Scientist: The target is a chromo domain-containing protein from Mucor: MYIPPELNYDSDEDSKLEAAREKLKAKYKDMRIEKVTRRFKNATGQVKYSVIWANNPIEEMVPSKALQDHKDWDLVEHFEYQQAIRAAKKDKIY

The starting nanobody, numbered sequentially along its chain, is: EVQLVESGGGLVQAGGSLRLSCVASGITISKTLLAWYRQPPGNERDWVATIYRDYTIYADSVKGRFTVSRDNAKNTLYLQMNSLEPEDTATYYCWDFRNDIWGQGTLVTVSS

Predicted structure:
Amino acid sequence: MYIPPELNYDSDEDSKLEAAREKLKAKYKDMRIEKVTRRFKNATGQVKYSVIWANNPIEEMVPSKALQDHKDWDLVEHFEYQQAIRAAKKDKIY
Amino acid sequence: EVQLVESGGGLVQAGGSLRLSCVASGITISKTLLAWYRQPPGNERDWVATIYRDYTIYADSVKGRFTVSRDNAKNTLYLQMNSLEPEDTATYYCWDFRNDIWGQGTLVTVSS
Repeated sequence: MYIPPELNYDSDEDSKLEAAREKLKAKYKDMRIEKVTRRFKNATGQVKYSVIWANNPIEEMVPSKALQDHKDWDLVEHFEYQQAIRAAKKDKIY
Repeated sequence: EVQLVESGGGLVQAGGSLRLSCVASGITISKTLLAWYRQPPGNERDWVATIYRDYTIYADSVKGRFTVSRDNAKNTLYLQMNSLEPEDTATYYCWDFRNDIWGQGTLVTVSS
């Protein structure tokens, strides 16, 4: 019985996506986060953050999955907690 | 692998109380950002509460009635729900922000 390409393709794409994430994790491993400024979520649910690096003041959009093991991940968590506070007090975010 | 398992749901009368559990494996939840969400029948998933380190914040609809806590020894997140109303009827989910992982959900039904 032939298994549809979507089923096999999803498995292969997950492995390739994981490998790409590992390369990005290695790229950012020794960089320090100074600030997280914005969250972006695309139509497929993928999340990116706008990050200012301590040694490079230019903002860079970085996939969340590339930062989840980063030594400064707590700054991403702090940003998200602040977003939750703002959402709970939406009239003050104006 | 990170896994979250909710339990403690059931049928309860309006005005009653219920405590939900979310047991985590593959992560230590003592300081991480976690949240409770709920999905009422036929509706979208709604945010209920967030815990980060020792800080908590609640949706207005549950503030004063629901309390989030965690037990580090059991690696478990709790949702204590008091003064339950029929509008609290939903499937309740815990969510791990770091890994974007949801539990399977636990159904809470509040009868009038």

Colleague: Every structure and outcome here is computed, not measured.

Scientist: The binder's Y52, in CDR2, hydrogen-bonds to the backbone of target D74 and packs against E77, H78 and Y81. Its D100, in CDR3, grazes target K65. Would Y52N with D100W make the binder better?

Colleague: Probably not; it looks far worse, with no reliable predicted pose. Losing the ring against the target's helix may be costly, but either substitution could be responsible.

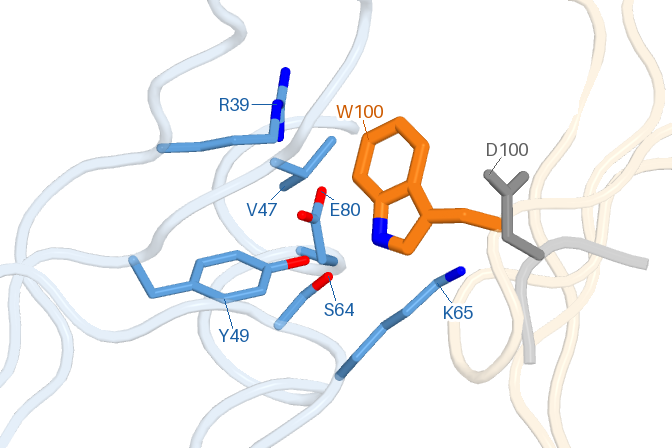
D100W near target V47, S64 and K65, with old side chains gray, new ones orange and target residues blue. The close-ups each come from a single predicted structure, whose polar contacts are dashed; the text counts only contacts that most of the models share.

Scientist: What do T32H, Y55K and F97L do to affinity? T32, in CDR1, brushes target E77; Y55, in CDR2, lies against Y81; and F97, in CDR3, touches Y49, W73, V76, E77 and E80.

Colleague: Nothing meaningful; predicted affinity holds steady, so they aren't kept. H32 has no lasting contact, K55 still meets target Y81, and L97 retains W73, E77 and E80. The binder's framework W47 gains target A84 and A87, perhaps offsetting hydrogen bonds lost by binder L33 and Y52.

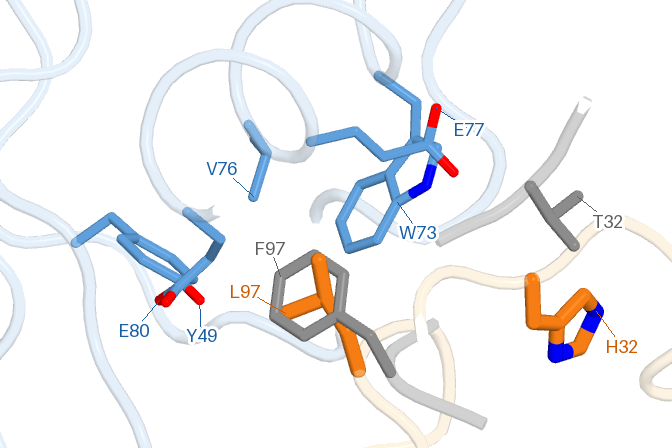
F97L and T32H with target Y49, W73, V76, E77 and E80.

Scientist: Before I order T32H and F97L with I57V instead, do they hurt binding? I57, in CDR2, rests on target A84, I85 and A88.

Colleague: No, they're predicted to help, and this becomes the best design so far. The pose shifts, with V57 trading target A88 for Y81. H32 grazes E77, L97 packs as in the previous mutant, and binder R53 loses its salt bridge to target D74. The smaller valine may let the helix settle closer, though it isn't tested alone.

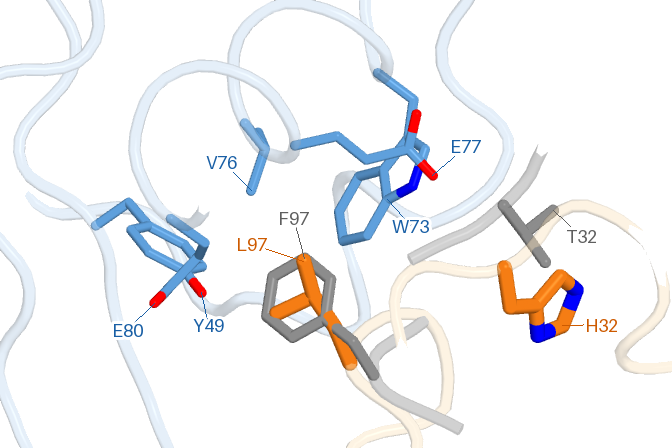
F97L and T32H beside target W73, V76, E77 and E80.

Scientist: Does adding L33M, R98N and N99Y enhance binding? L33, in CDR1, packs against target E77, E80 and Y81. In CDR3, R98 lies against Q68 and W73, and both R98 and N99 hydrogen-bond to Q68.

Colleague: No, predicted binding falls sharply, and no dependable pose emerges. Asparagine probably lacks arginine's reach, but the effects can't be separated.

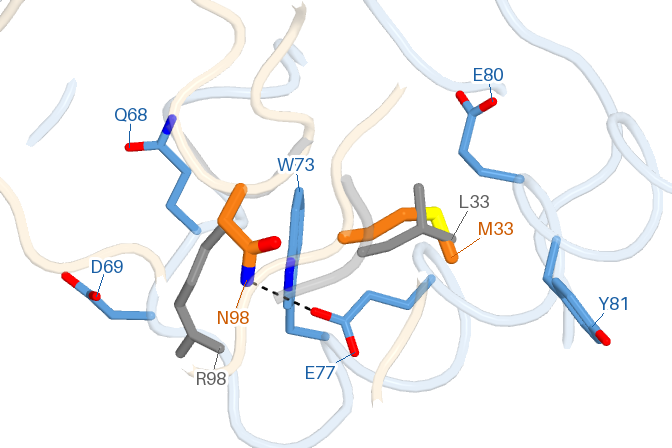
L33M and R98N with target Q68, W73, E77, E80 and Y81.

Scientist: Evaluate L33K alone, replacing that leucine against target E77, E80 and Y81: better, worse or equivalent?

Colleague: A far worse binder, by prediction, with no trustworthy pose. The glutamates might seem to invite lysine, but this spot probably needs nonpolar packing against their stems and the tyrosine ring.

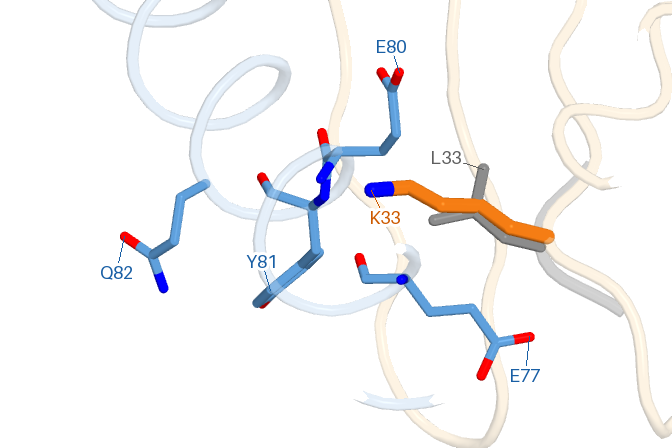
L33K laid onto the earlier pose, near target E77, E80 and Y81.

Scientist: Would Y55K with D100E make binding worse or better? Y55 leans on target Y81, while D100 only skims G45, V47, S64 and K65.

Colleague: Better, the predictions say, making this the best design so far. K55 stays against Y81, and E100 hydrogen-bonds to S64 and forms a salt bridge with K65. Binder R53 regains target D74, and the backbone of binder T56 bonds to target Y81. Glutamate's extra reach plausibly helps, though K55 may contribute.

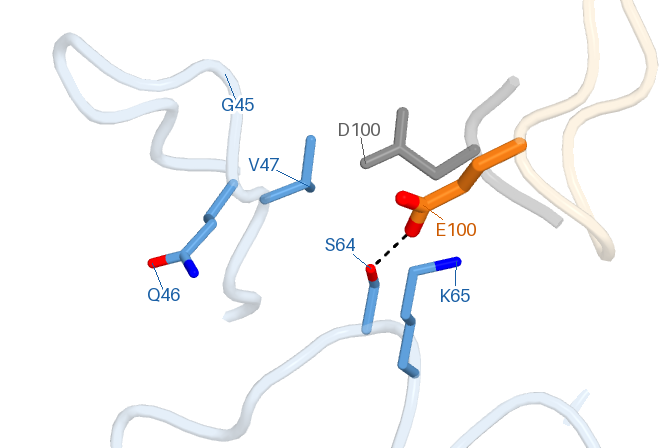
D100E with target V47, S64 and K65.

Scientist: K55 touches target Y81, R98 bonds to Q68 and lies against W73, and N99 grazes K65 and Q68. Would K55F, R98T and N99S improve the binder?

Colleague: Probably not; it looks much worse. F55 and S99 keep similar contacts, and T98 hydrogen-bonds to W73, but no longer packs against Q68 or bonds to its backbone. Binder T56 also loses its bond to target Y81. Either loss could matter.

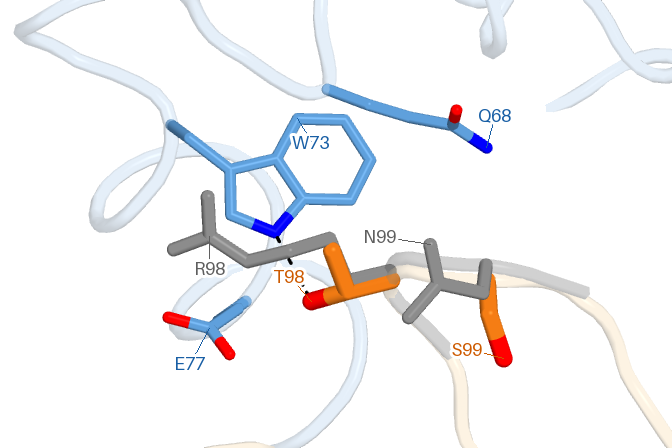
R98T and N99S with target Q68, W73 and E77.

Scientist: What does V57L do to affinity? The valine sits against target Y81, A84 and I85.

Colleague: It lowers predicted affinity greatly. Leucine touches the same residues, but binder W47 loses target A84 and T56 loses its bond to Y81, despite new contacts elsewhere. Valine and the original isoleucine both branch next to the backbone, a shape that may fit this helix better.

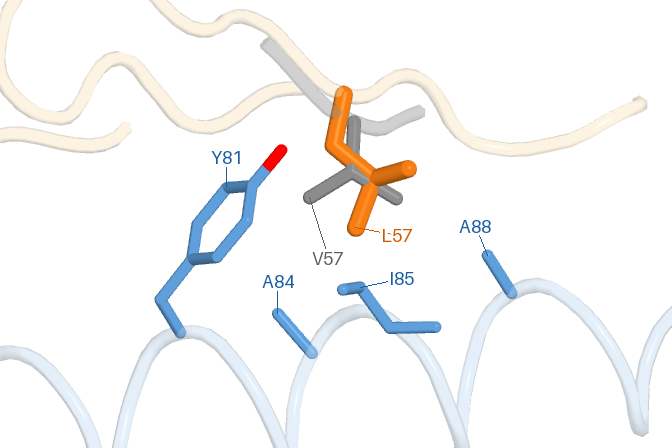
V57L with target Y81, A84, I85 and A88.

Scientist: Before I order H32L with T50F, do they hurt binding? H32 brushes target E77, and T50, in CDR2, only just reaches Y81 and A84.

Colleague: Yes, predicted binding suffers badly. L32 remains marginal and F50 packs against A84, while the bond from binder T56 to target Y81 disappears. The ring may crowd the helix, though L32 could share the blame.

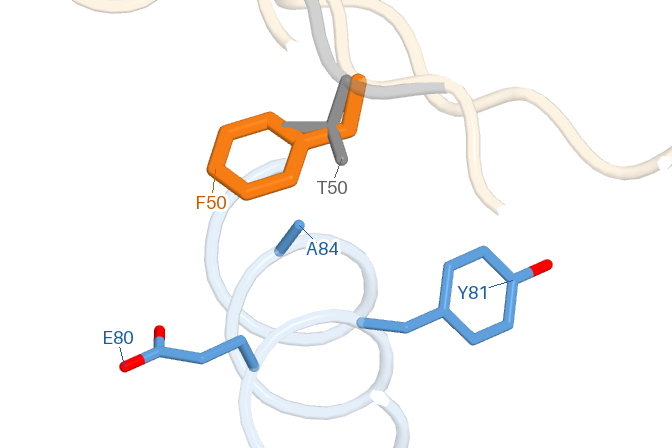
T50F with target E80, Y81 and A84.

Scientist: Does Y52P with V57F enhance binding? Y52 bonds to target D74 and covers E77, H78 and Y81, while V57 meets Y81, A84 and I85.

Colleague: No, it greatly reduces predicted binding, leaving the pose uncertain. Proline removes a broad ring and constrains the loop, and phenylalanine may be too large for position 57.

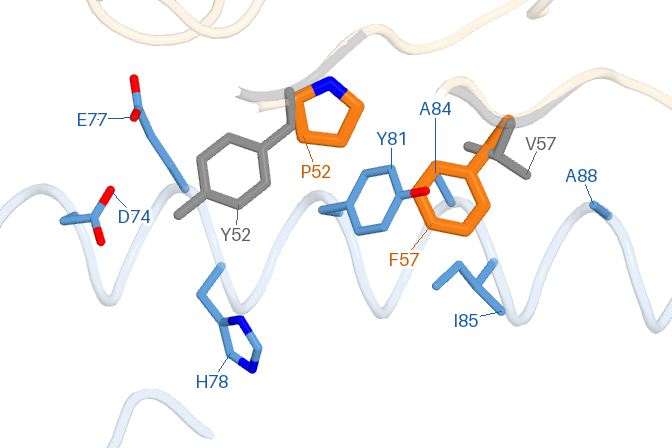
V57F and Y52P laid onto the earlier pose, near target D74, H78, Y81 and I85.

Scientist: Evaluate R53K with R98S. R53, in CDR2, forms a salt bridge with target D74, and R98 holds Q68 and W73.

Colleague: A much worse binder in the predictions. K53 keeps the bridge, and S98 hydrogen-bonds to W73 and E77. But like threonine, serine gives up the packing on Q68 and the bond to its backbone, hinting that arginine's length matters.

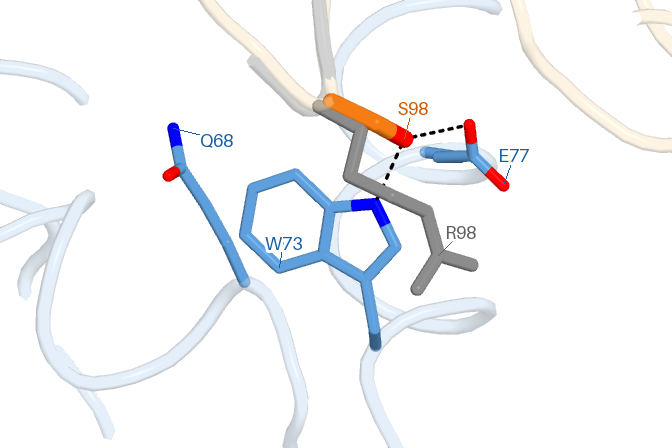
R98S with target Q68, W73 and E77.

Scientist: Would Y52A with R98N be worse or better? Y52 spans target D74, E77, H78 and Y81, and R98 spans Q68 and W73.

Colleague: Far worse, by prediction, with no credible pose. Both substitutions shorten well-packed side chains, so both may remove needed contact.

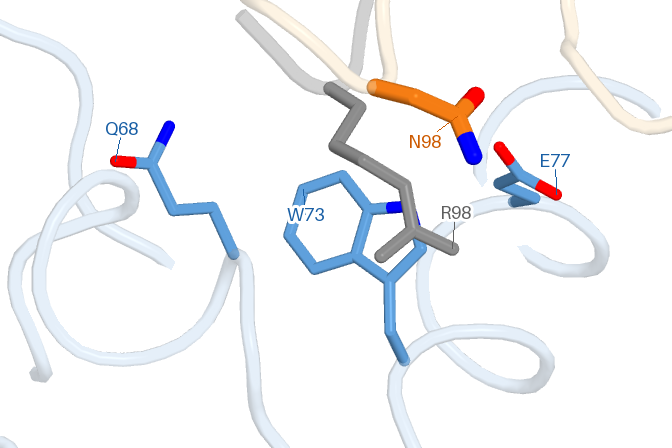
R98N laid onto the earlier pose, near target Q68, W73 and E77.

Scientist: Would L33Y, Y52F and L97F make the binder better? L33 touches target E77, E80 and Y81, Y52's hydroxyl bonds to D74, and L97 touches W73, E77 and E80.

Colleague: Probably not; it looks far worse. Y33 keeps leucine's contacts and F97 adds V76, but F52 loses the D74 bond. The binder's R98 backbone also releases target Q68, and E100 packs less against K65. Crowding or the missing hydroxyl might explain it.

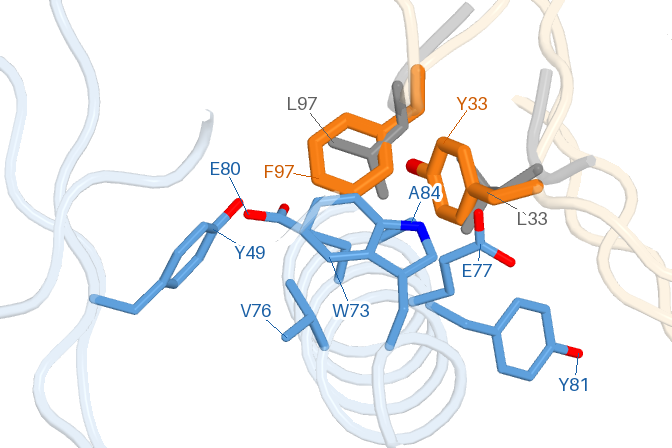
L33Y and L97F with target W73, V76, E77, E80 and Y81.

Scientist: What do Y52G, A59K and E100I do to affinity? Y52 covers target E77, H78 and Y81, A59 in CDR2 has no lasting contact, and E100 engages S64 and K65.

Colleague: Predicted affinity plunges, and no firm pose remains. The ring and the polar contacts of E100 go together, so the cause is ambiguous.

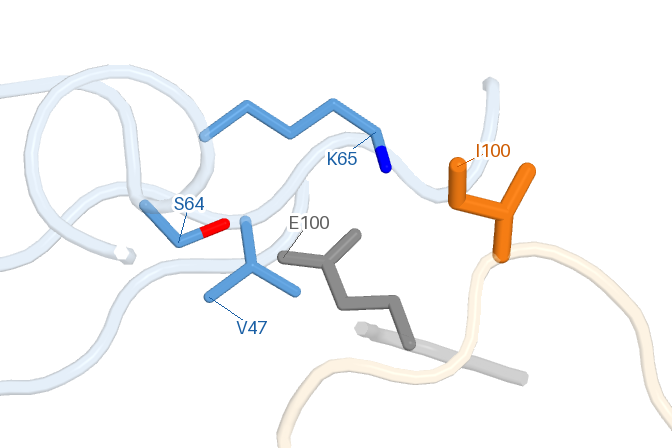
E100I laid onto the earlier pose, near target V47, S64 and K65.

Scientist: Before I order Y52W, does it hurt binding? It replaces the tyrosine bonded to target D74 and packed against E77, H78 and Y81.

Colleague: No, it's predicted to help, and becomes the best design so far. W52 keeps that packing and hydrogen-bonds to E77 instead. Binder W47 gains target A87 and T50 settles against Y81, although E100 loses its salt bridge. Tryptophan probably covers the helix more fully while still donating a hydrogen bond.

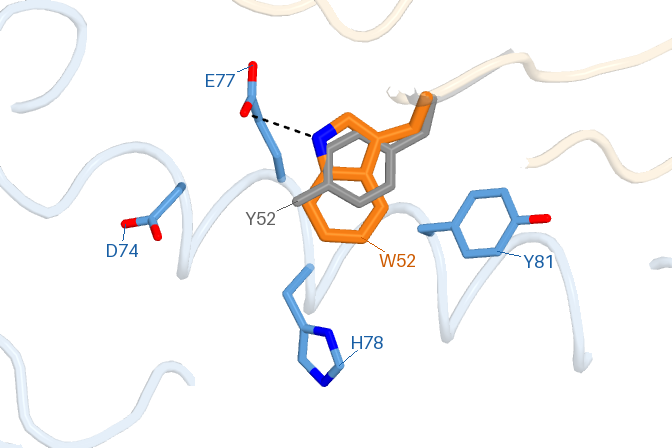
Y52W with target D74, E77, H78 and Y81.

Scientist: Do L33T, T50I and E100R enhance binding? L33 meets target E77, E80 and Y81, T50 meets Y81, and E100 bonds to S64.

Colleague: No, they cut predicted binding severely, and the pose is unresolved. Threonine may underfill position 33, and arginine would bring positive charge near target K65, but no substitution is isolated.

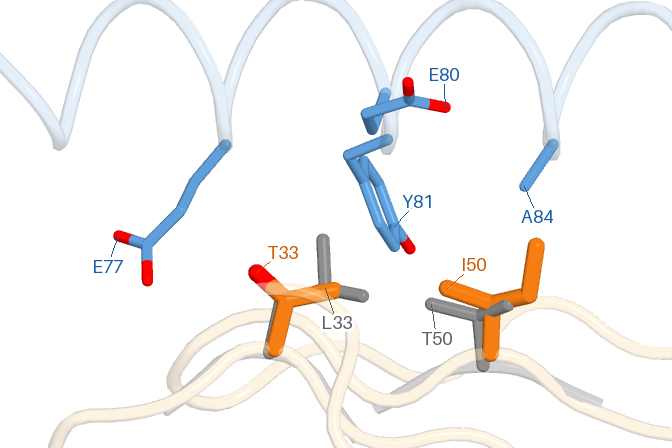
L33T and T50I laid onto the earlier pose, near target E77, E80, Y81 and A84.

Scientist: Evaluate L33E with E100D, changing those same contacts with target E77, E80 and Y81, and with S64.

Colleague: A worse binder, as modelled. E33 bonds to the Y81 backbone but loses E80, and D100 makes no lasting contact. Repulsion among glutamates and aspartate's shorter reach are both plausible causes.

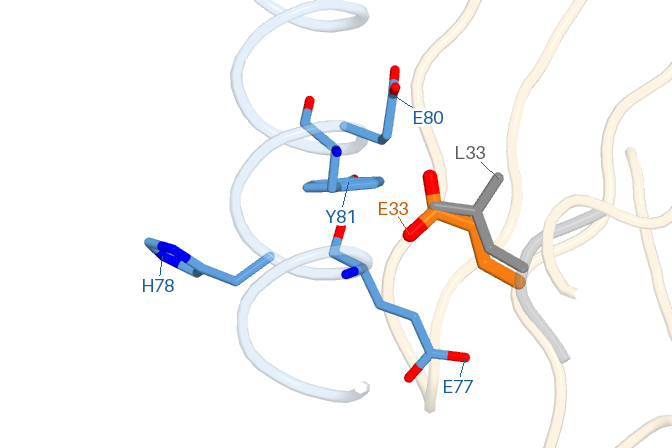
L33E with target E77, H78, E80 and Y81.

Scientist: Would T50W, V57F and E100N be worse or better? T50 touches target Y81, V57 touches Y81, A84 and I85, and E100 bonds to S64.

Colleague: Much worse in the predictions, with no convincing pose. The large rings probably overcrowd the surface around target A84, though N100 may cost something too.

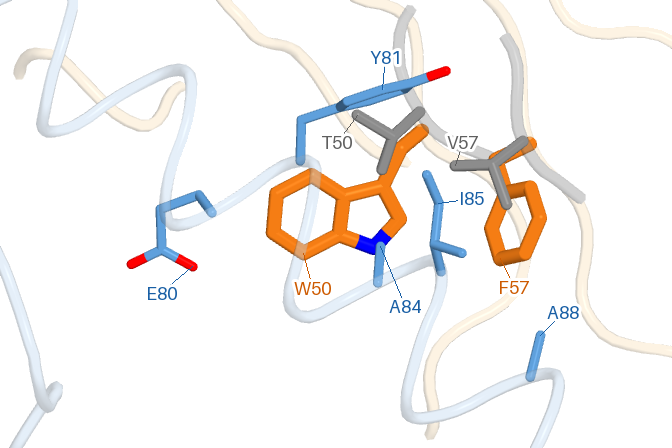
V57F and T50W with target Y81, A84, I85 and A88.

Scientist: Would L97H make the binder better? The leucine packs against target W73, E77 and E80.

Colleague: Probably not; it looks unchanged, so leucine stays. H97 gains a hydrogen bond to target Y49 and loses contact with E77, which may be an even trade.

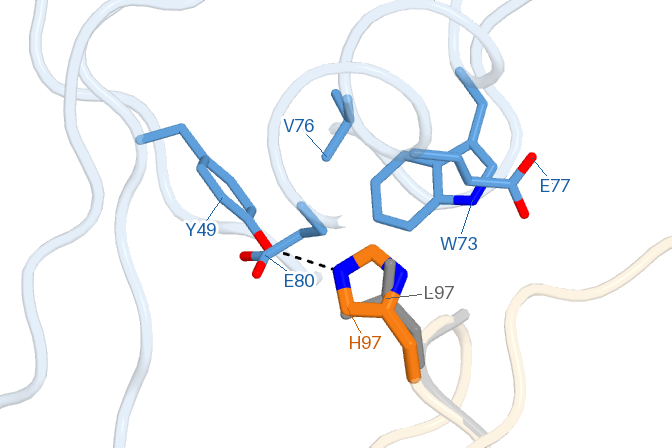
L97H with target Y49, W73, E77 and E80.

Scientist: Which design comes out best overall?

Colleague: The one carrying T32H, Y52W, Y55K, I57V, F97L and D100E. It has a confident modelled interface and is predicted to bind far better than the start: EVQLVESGGGLVQAGGSLRLSCVASGITISKHLLAWYRQPPGNERDWVATIWRDKTVYADSVKGRFTVSRDNAKNTLYLQMNSLEPEDTATYYCWDLRNEIWGQGTLVTVSS

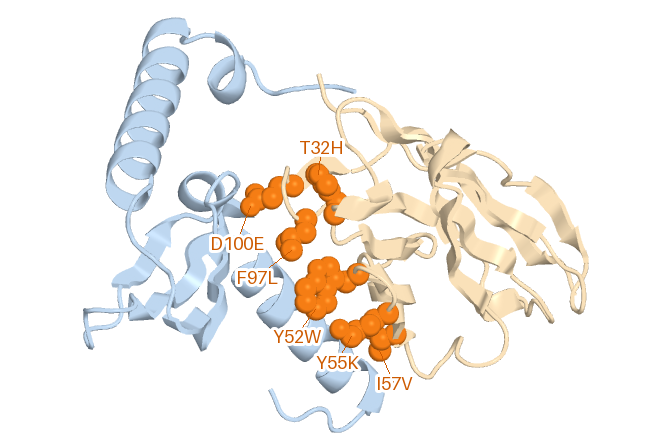
The final complex, with the target pale blue, the binder pale orange and side chains that differ from the start as orange spheres.

Scientist: So what does this target want from a binder?

Colleague: The predictions favor close packing along the target's helical surface from W73 to A88, especially around E77 and Y81. There they prefer leucine at binder position 33 and a large ring that can hydrogen-bond at 52, ideally tryptophan. Near target A84 and I85, they favor compact residues at 50 and 57, threonine and valine, beside framework W47. Position 97 is more forgiving, accepting leucine, histidine or phenylalanine in different designs.

Around that core, they favor binder R53 pairing with target D74, the long R98 against Q68 and W73, and E100 reaching S64. The clearest things to avoid are lysine at 33 and leucine at 57. Combined mutants also argue against small residues at 52 or 98 and bulky rings at 50 or 57.